Interviewer: The target is the glutaredoxin from Atlauavirus: MYTLYSKLNCSHCKAIENVFDLKNIPYTKKTLGLDFTKVEFMEQFGRTTFPRVVSNEGVVLGGASETVKILKEQGIL

The starting binder is an antibody Fv: VH: QVQLVQSGSEVKKPGASVTVSCKASGYTFTKRGIHWVRQAPGQGLEWIGWILPSNGETNYGQKFEDRVSMTRETSISTAYMELRSLRSDDTAVYYCLTLIFSDDSFNAYWGQGTLVTVSS VL: DIQMTQSPSTLSASVGDRVTITCRASQTIYYAVAWYQQKPGKAPNILIYKVSNLINGVPARFSGGGSGTEFTLTISGLQPDDFATYYCQQLYSTHITFGQGTKVEIK

This is the structural model for those sequences.
């Protein structure tokens, strides 16, 4: 189970969402302003961009491209 | 018992610099950002910036980017805000604050404030 | 930067009154708002986080509402301890900003 930290109007967020949906990878989506604040995001991830993907073990995989790369290497994709 | 204790009041001349310190206790200093906020006499609250103590990353308000530096010393759980090229409209009470949150709780803890007076 | 506009600037009320303070954001911030109370000579205290989540220890007479661009702080049954200045704050962007404040005065 992954956690996707996203925002509205974010093409990379939608791209990784689509990958997860198409491959039936279970995830929870959290959306800026609805589920968390920018302060919460900065404290968890530092100065960075959306999306951020976190594994069930709490490991930050990165953004959309980094996540796809890691999951391919792990044989999940 | 989260507590933020700030350094004492300062009187400065225009063109000088000031540094305000903020010593944190009662939580893991490196796990939470420190925000700096000021309040001019009779005025509202104005956000200056933020530092993440674990790695020293900062975000400054646009108004302050050219004049402010935020640092920390993790070994003594202390954050610092330096404001340079002071002018009379920098006279204000300066606060540090931290936000402590979990899945089902939230709080904001403020320092007691530091009055900085800029006068010739 | 996201502008936060409070109204009214000053509000006169009596003990027991129901008062409402409004805060308007210059763009949608969804639920990313906090409310603070400040008494003269003291640092602000947070009352509410993310629209309606009451901070532990804050009296139940305080409540929050709204979403998107319009937010409210309501005090139902105003007490002597509630005469203070109230600020909203947006938490949606990196450069967090405050409203200009609302002073609640005894009538």
């Amino acid at each position: 189970m992954y956690t996707l930290y996203s925002k509205l109007n974010c093409s990379h967020c939608k791209a990784i969402e689509n990958v997860f949906d198409l491959k039936n990878i279970p995830y929870t989506k959290k959306t800026l302003g609805l589920d968390f604040t920018k302060v919460e995001f900065m404290e968890q991830f530092g100065r960075t961009t959306f999306p951020r993907v976190v594994s069930n073990e709490g490991v930050v995989l990165g953004g959309a491209s980094e996540t796809v790369k890691i999951l391919k290497e792990q044989g999940i994709l | 018992q989260v507590q933020l204790v700030q350094s004492g009041s300062e009187v400065k001349k225009p063109g000088a610099s000031v540094t305000v310190s903020c010593k944190a206790s009662g939580y893991t200093f490196t796990k939470r950002g420190i925000h700096w906020v000021r309040q001019a006499p009779g005025q509202g609250l104005e956000w200056i910036g933020w530092i993440l103590p674990s790695n020293g990353e900062t975000n400054y308000g646009q108004k302050f980017e050219d004049r402010v530096s935020m640092t920390r010393e993790t070994s003594i759980s202390t954050a610092y805000m330096e404001l340079r090229s002071l002018r009379s409209d920098d006279t204000a009470v300066y606060y540090c604050l931290t936000l402590i949150f979990s899945d089902d709780s939230f709080n904001a803890y403020w320092g007691q404030g530091t009055l900085v007076t800029v006068s010739s | 930067d996201i502008q936060m506009t409070q109204s009214p600037s000053t509000l006169s009320a009596s003990v027991g009154d129901r008062v409402t303070i409004t805060c308007r954001a210059s763009q949608t911030i969804y639920y990313a708002v906090a409310w603070y109370q400040q008494k003269p000579g003291k640092a602000p205290n947070i009352l509410i986080y993310k629209v309606s989540n009451l901070i532990n220890g804050v009296p139940a007479r305080f409540s929050g509402g709204g979403s998107g661009t319009e937010f409210t702080l309501t005090i139902s049954g105003l007490q002597p301890d509630d005469f203070a200045t109230y600020y909203c704050q947006q938490l949606y962007s990196t450069h967090i900003t405050f409203g200009q404040g609302t002073k609640v005065e005894i009538k």

Where do they meet?

Designer: Mainly along target residues L32 to R47, across loops and a helix. H: marks the antibody's heavy chain and L: its light chain, each numbered sequentially, and target residues have no prefix. The light chain covers the loop around G33 and L34 and reaches T37, K38 and E40. The heavy chain meets V39, E40, M42 and E43 on the helix, and R47 beyond it. All structures and binding effects here are computational judgments, not measurements.

Interviewer: The first round pairs L:I29V with L:Y30L in CDR-L1. What happens?

Designer: Computed binding goes up, and this becomes the reference, the design that further substitutions build on. Leucine at L:30 lies against L8, G33 and L34, as tyrosine did, while L:29 only grazes G33 with either side chain. A smaller aliphatic residue may suit this nonpolar patch, but this round cannot separate the two changes.

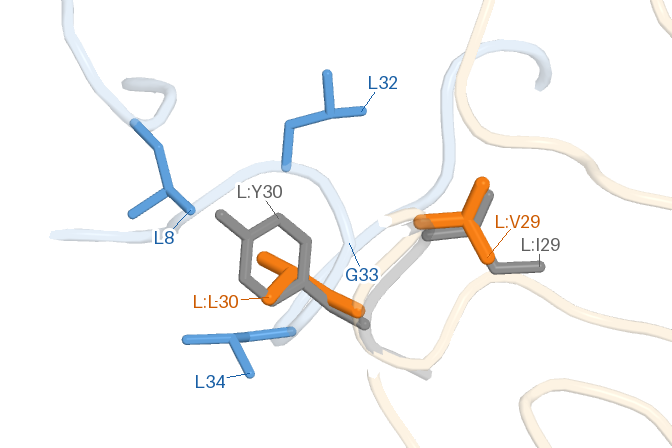
L:Y30L and L:I29V, with old side chains in gray, new ones in orange, and target residues L8, L32, G33 and L34 in blue. Dashes in these pictures mark polar contacts in a single prediction; a bond that most other predictions lack is treated as absent in the text.

Interviewer: What about L:I96L in CDR-L3?

Designer: It is predicted to be advantageous and joins the reference. Isoleucine hardly reached V39, whereas leucine rests against it. Moving the branch along the side chain probably improves the fit to the helix. Elsewhere, H:L52 gains contact with E43, and L:K50 loses its salt bridge to E40.

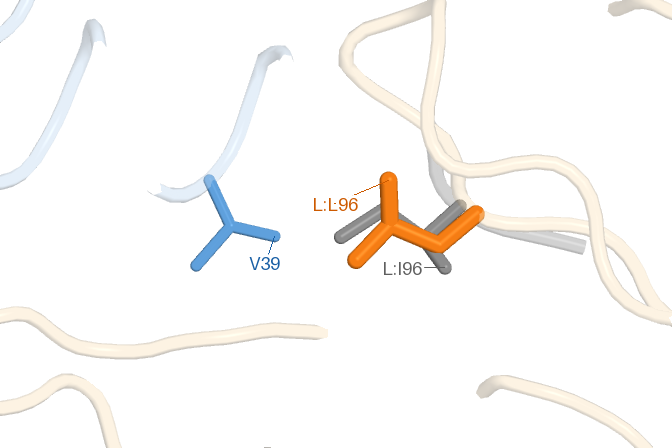
L:I96L beside target residue V39.

Interviewer: And H:E57T in CDR-H2 together with L:K50I in CDR-L2?

Designer: The pair is strongly disfavored by the calculation, so the reference stays. H:E57 lay against R47 and hydrogen-bonded to its backbone, while threonine scarcely reaches it. Isoleucine at L:50 keeps the contact with T37 but removes a positive charge near the acidic D35 and E40. Either change, or both, could be responsible.

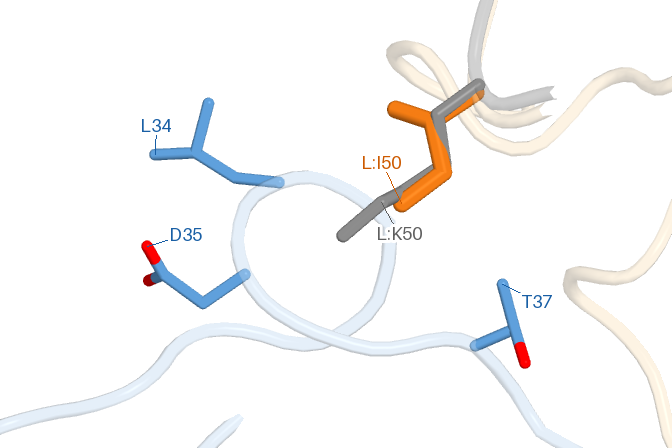
L:K50I with target residues L34, D35 and T37.

Interviewer: How does L:A32M in CDR-L1 fare?

Designer: Computed binding drops sharply, and alanine is kept. Alanine only brushed G33 and T37, whereas methionine presses against G33, L34, F36 and T37. Other contacts appear, including a salt bridge from H:E57 to R47, but H:E57 and H:T58 lose their hydrogen bonds to R47, and H:L99 leaves V39. The added bulk seems to shift how the whole antibody sits.

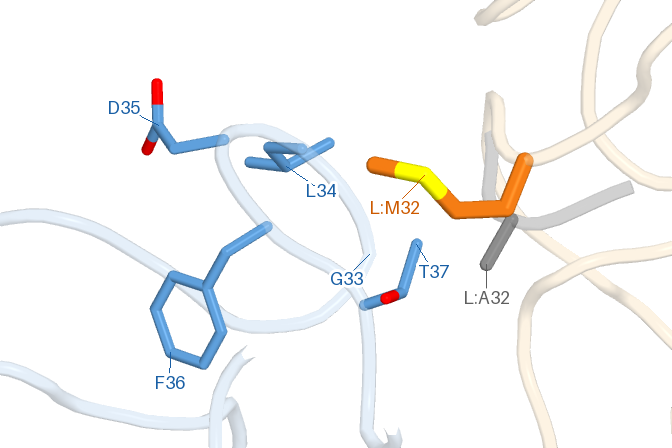
L:A32M with target residues G33 through T37.

Interviewer: What does H:E57D do?

Designer: It is predicted to strengthen binding and enters the reference. Aspartate keeps the negative charge, the contact with R47 and the hydrogen bond to its backbone. H:N59 now meets R47 too, and L:K50 regains its salt bridge to E40, though H:L52 leaves E43. Being one carbon shorter, the acid may let CDR-H2 settle more snugly.

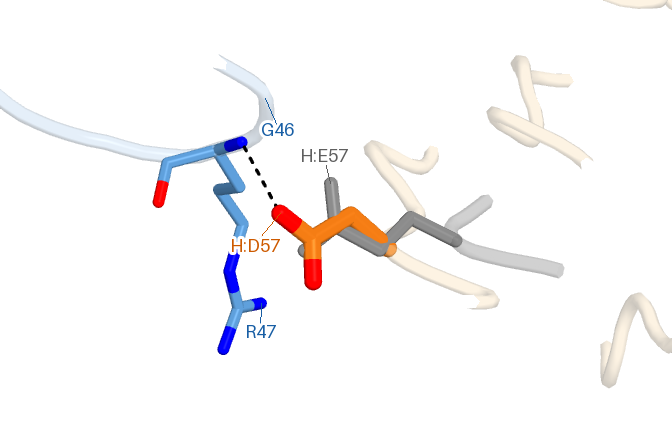
H:E57D beside target residues G46 and R47.

Interviewer: And L:L30Y, which restores the starting tyrosine?

Designer: That is predicted to weaken binding, so leucine stays. Both residues touch L8, G33 and L34, so the contacts alone do not explain the difference. Because L:V29 is unchanged, though, this round isolates a computed preference for leucine over tyrosine at L:30.

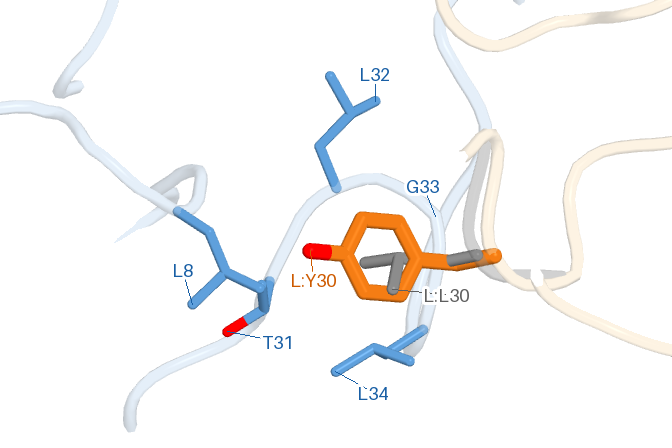
L:L30Y with target residues L8 and T31 through L34.

Interviewer: Next door in CDR-L1, what comes of L:Y31I?

Designer: It is predicted to be very damaging and is dropped. Isoleucine retains both the main-chain hydrogen bond with G33 and the contact with L34, so no lost interaction accounts for it. Perhaps a flat ring covers L34 better, or branching close to the backbone suits this loop poorly.

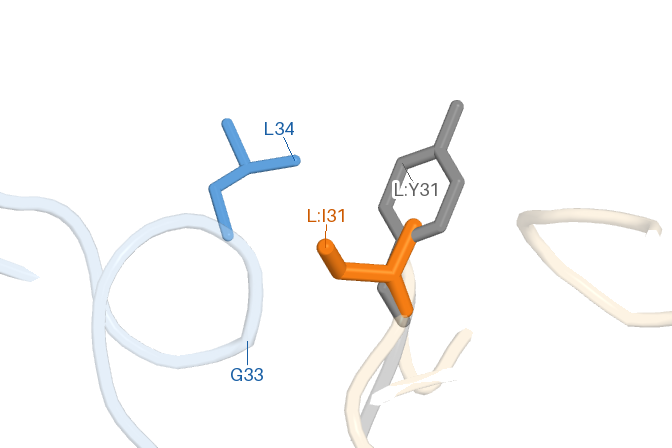
L:Y31I beside target residues G33 and L34.

Interviewer: What happens with L:A32M now that the reference carries H:D57?

Designer: Again the calculation strongly disfavors it, and alanine remains. Methionine extends across G33 to T37, where alanine made only glancing contact. H:D57 trades its hydrogen bond to the R47 backbone for a salt bridge, H:N59 leaves R47, and H:L99 again leaves V39. Similar disruption in both backgrounds suggests that L:32 has little room to spare.

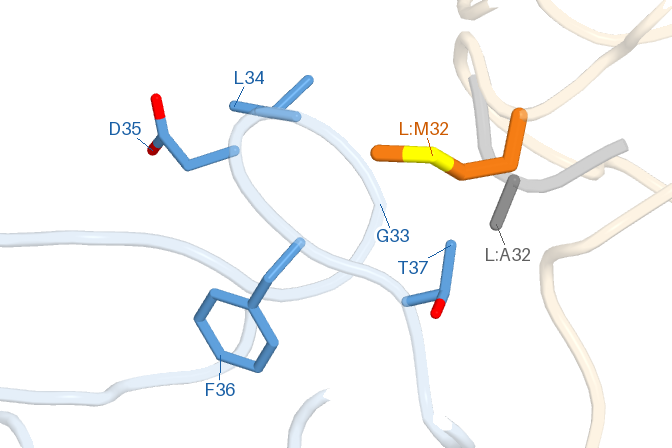
L:A32M alongside target residues G33, L34, D35, F36 and T37.

Interviewer: How about L:T94L in CDR-L3?

Designer: Computed binding goes down, so threonine stays. In the reference it just skims K38, while leucine sits against V39. L:A32 gains a main-chain hydrogen bond with G33, but H:D57 and H:N59 stop packing against R47, and a salt bridge replaces the hydrogen bond from H:D57. The local gains may not repay that rearrangement.

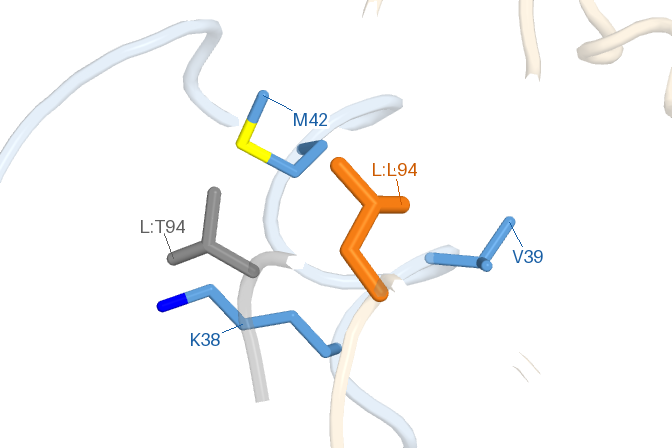
L:T94L with target residues K38, V39 and M42.

Interviewer: Over in CDR-H1, what is the result of H:G33K?

Designer: It is predicted to weaken binding greatly and is not kept. The backbone hydrogen bond to E43 survives, and lysine adds contact with M42 and a hydrogen bond to its backbone. However, H:H35 loses V39, and H:D57 loses its hold on R47. A long side chain where glycine had none probably displaces neighboring parts of the interface.

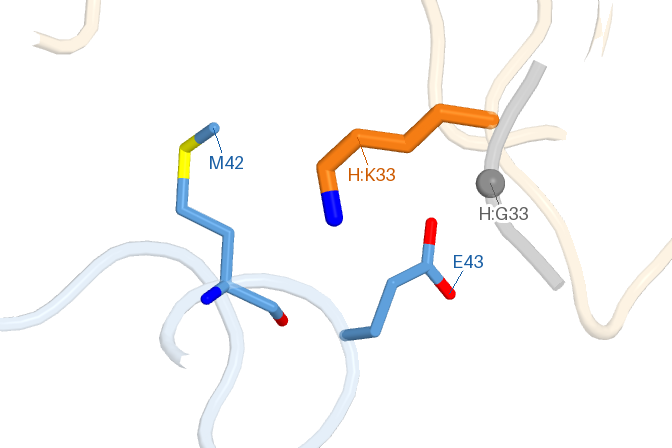
H:G33K beside target residues M42 and E43.

Interviewer: And L:L30Y combined with L:Y31I?

Designer: Computed binding falls steeply, leaving the reference unchanged. L:30 still meets L8, G33 and L34, and L:31 keeps its bond to G33 and contact with L34. The contacts offer no explanation, but the result agrees with the predictions for each substitution alone.

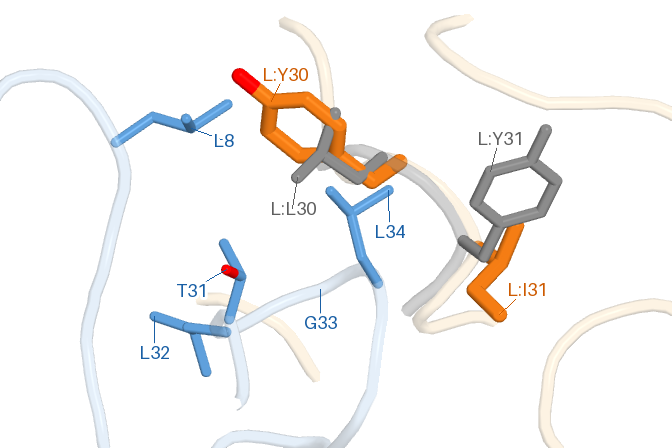
L:L30Y and L:Y31I with target residues L8 and T31 through L34.

Interviewer: What about an acid, L:Y31D?

Designer: It is disfavored by the calculation, though less than isoleucine was, and tyrosine stays. Aspartate preserves the bond to G33 and contact with L34. L:A32 and L:K50 gain hydrogen bonds to the target backbone, while H:N59 leaves R47. A small charged group is plausibly a poorer partner for L34 than an aromatic ring.

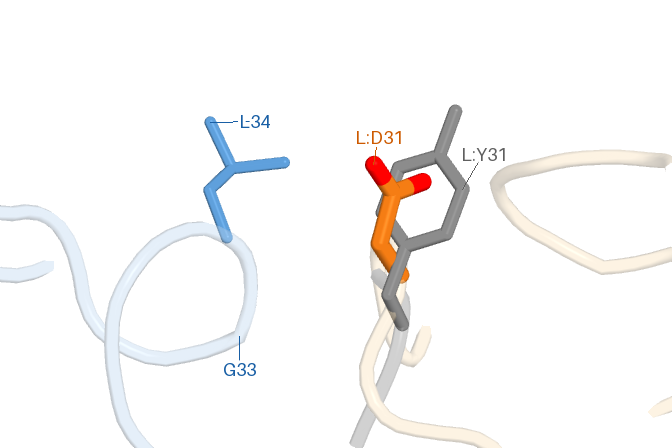
L:Y31D beside target residues G33 and L34.

Interviewer: How does L:Y31E do alongside L:Y92N in CDR-L3?

Designer: The pair is predicted to be highly damaging and is set aside. Glutamate keeps the interactions with G33 and L34, but asparagine only brushes L32, G33 and K38, where L:Y92 lay against L32 and G33. H:L99 also leaves V39, and H:D57 swaps its hydrogen bond to R47 for a salt bridge. Losing both rings may leave the target loop poorly covered, although neither substitution is isolated.

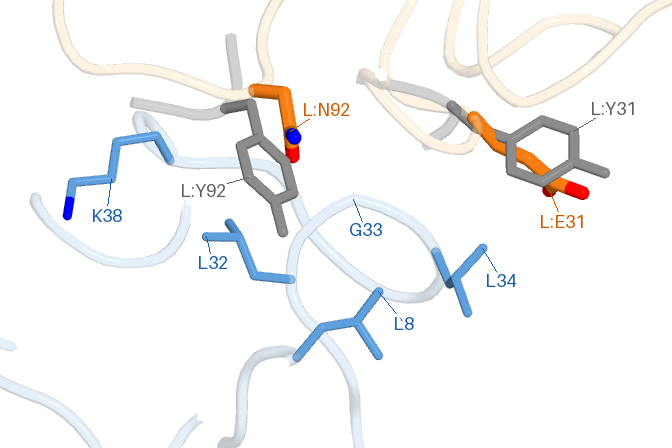
L:Y92N and L:Y31E with target residues L8, L32, G33, L34 and K38.

Interviewer: And L:Y31L?

Designer: Computed binding goes down, so the reference keeps tyrosine. Leucine holds the same contacts with G33 and L34. L:K50 exchanges its E40 salt bridge for a hydrogen bond to the D35 backbone, and H:D57 and H:N59 no longer rest against R47. Hydrophobic character alone apparently cannot replace tyrosine here.

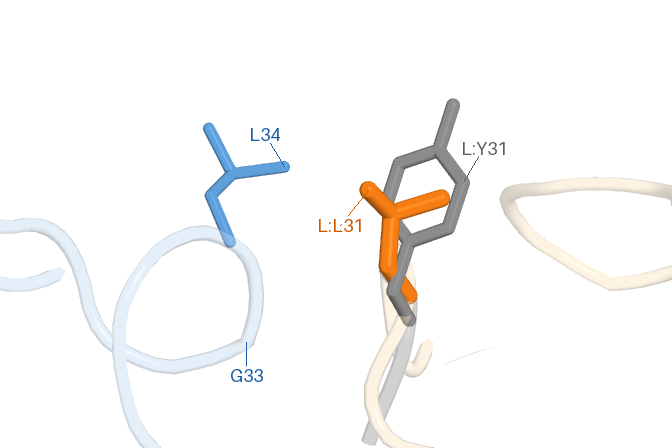
L:Y31L beside target residues G33 and L34.

Interviewer: What about L:L30Y with L:T94L?

Designer: Together they are strongly disfavored by the calculation, more than either alone, and neither is kept. Tyrosine touches the same residues as L:L30. Leucine at L:94 now settles on M42, whereas threonine skimmed K38. H:H35 loses V39, and H:D57 gives up its packing and hydrogen bond at R47 for a salt bridge. The two costs appear to accumulate.

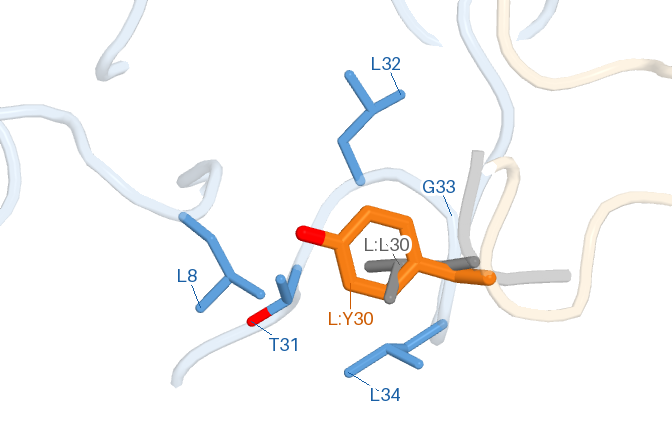
L:L30Y alongside target residues L8, T31, L32, G33 and L34.

Interviewer: Which design comes out best overall?

Designer: The one carrying L:I29V, L:Y30L, L:I96L and H:E57D. It is predicted to bind far better than the starting antibody, and its interface is modelled with confidence. Its sequence is: VH: QVQLVQSGSEVKKPGASVTVSCKASGYTFTKRGIHWVRQAPGQGLEWIGWILPSNGDTNYGQKFEDRVSMTRETSISTAYMELRSLRSDDTAVYYCLTLIFSDDSFNAYWGQGTLVTVSS VL: DIQMTQSPSTLSASVGDRVTITCRASQTVLYAVAWYQQKPGKAPNILIYKVSNLINGVPARFSGGGSGTEFTLTISGLQPDDFATYYCQQLYSTHLTFGQGTKVEIK

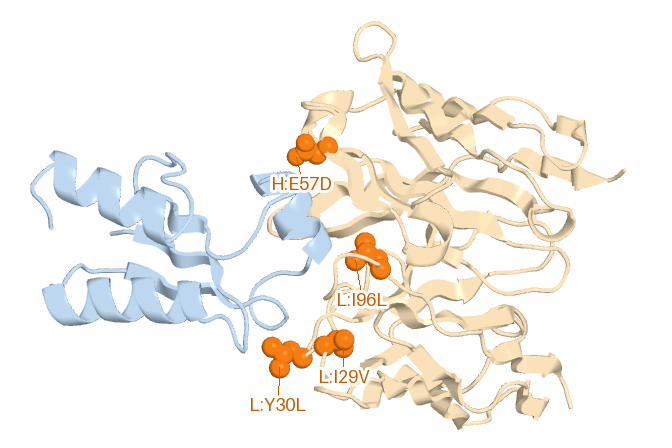
The final complex, with the target pale blue, the binder pale orange, and side chains that differ from the start as orange spheres.

Interviewer: What does this target want from a binder?

Designer: Around L8 and L32 to L34, the predictions favor leucine at L:30, tyrosine at L:31 and a small alanine at L:32. They probably favor tyrosine at L:92 too, though it changed only in a pair. Along the helix, they favor leucine at L:96, which rests against K38 in the final model, threonine at L:94 and glycine at H:33. At R47, they favor a short acid at H:57 that hydrogen-bonds to the target backbone.

The modelled interface also relies on positions never varied alone. H:H35, H:W50, H:L99 and H:F101 cover the helix around V39 and M42, H:R32 pairs with E43, L:Y49 and L:K50 engage T37 and E40, and L:L91 bonds to the K38 backbone.

The predictions argue against long side chains at L:32 or H:33, leucine at L:94, and aliphatic or acidic replacements for L:Y31. Extra local contact often comes with losses at V39 or R47, so they favor modest changes of shape that keep both chains seated.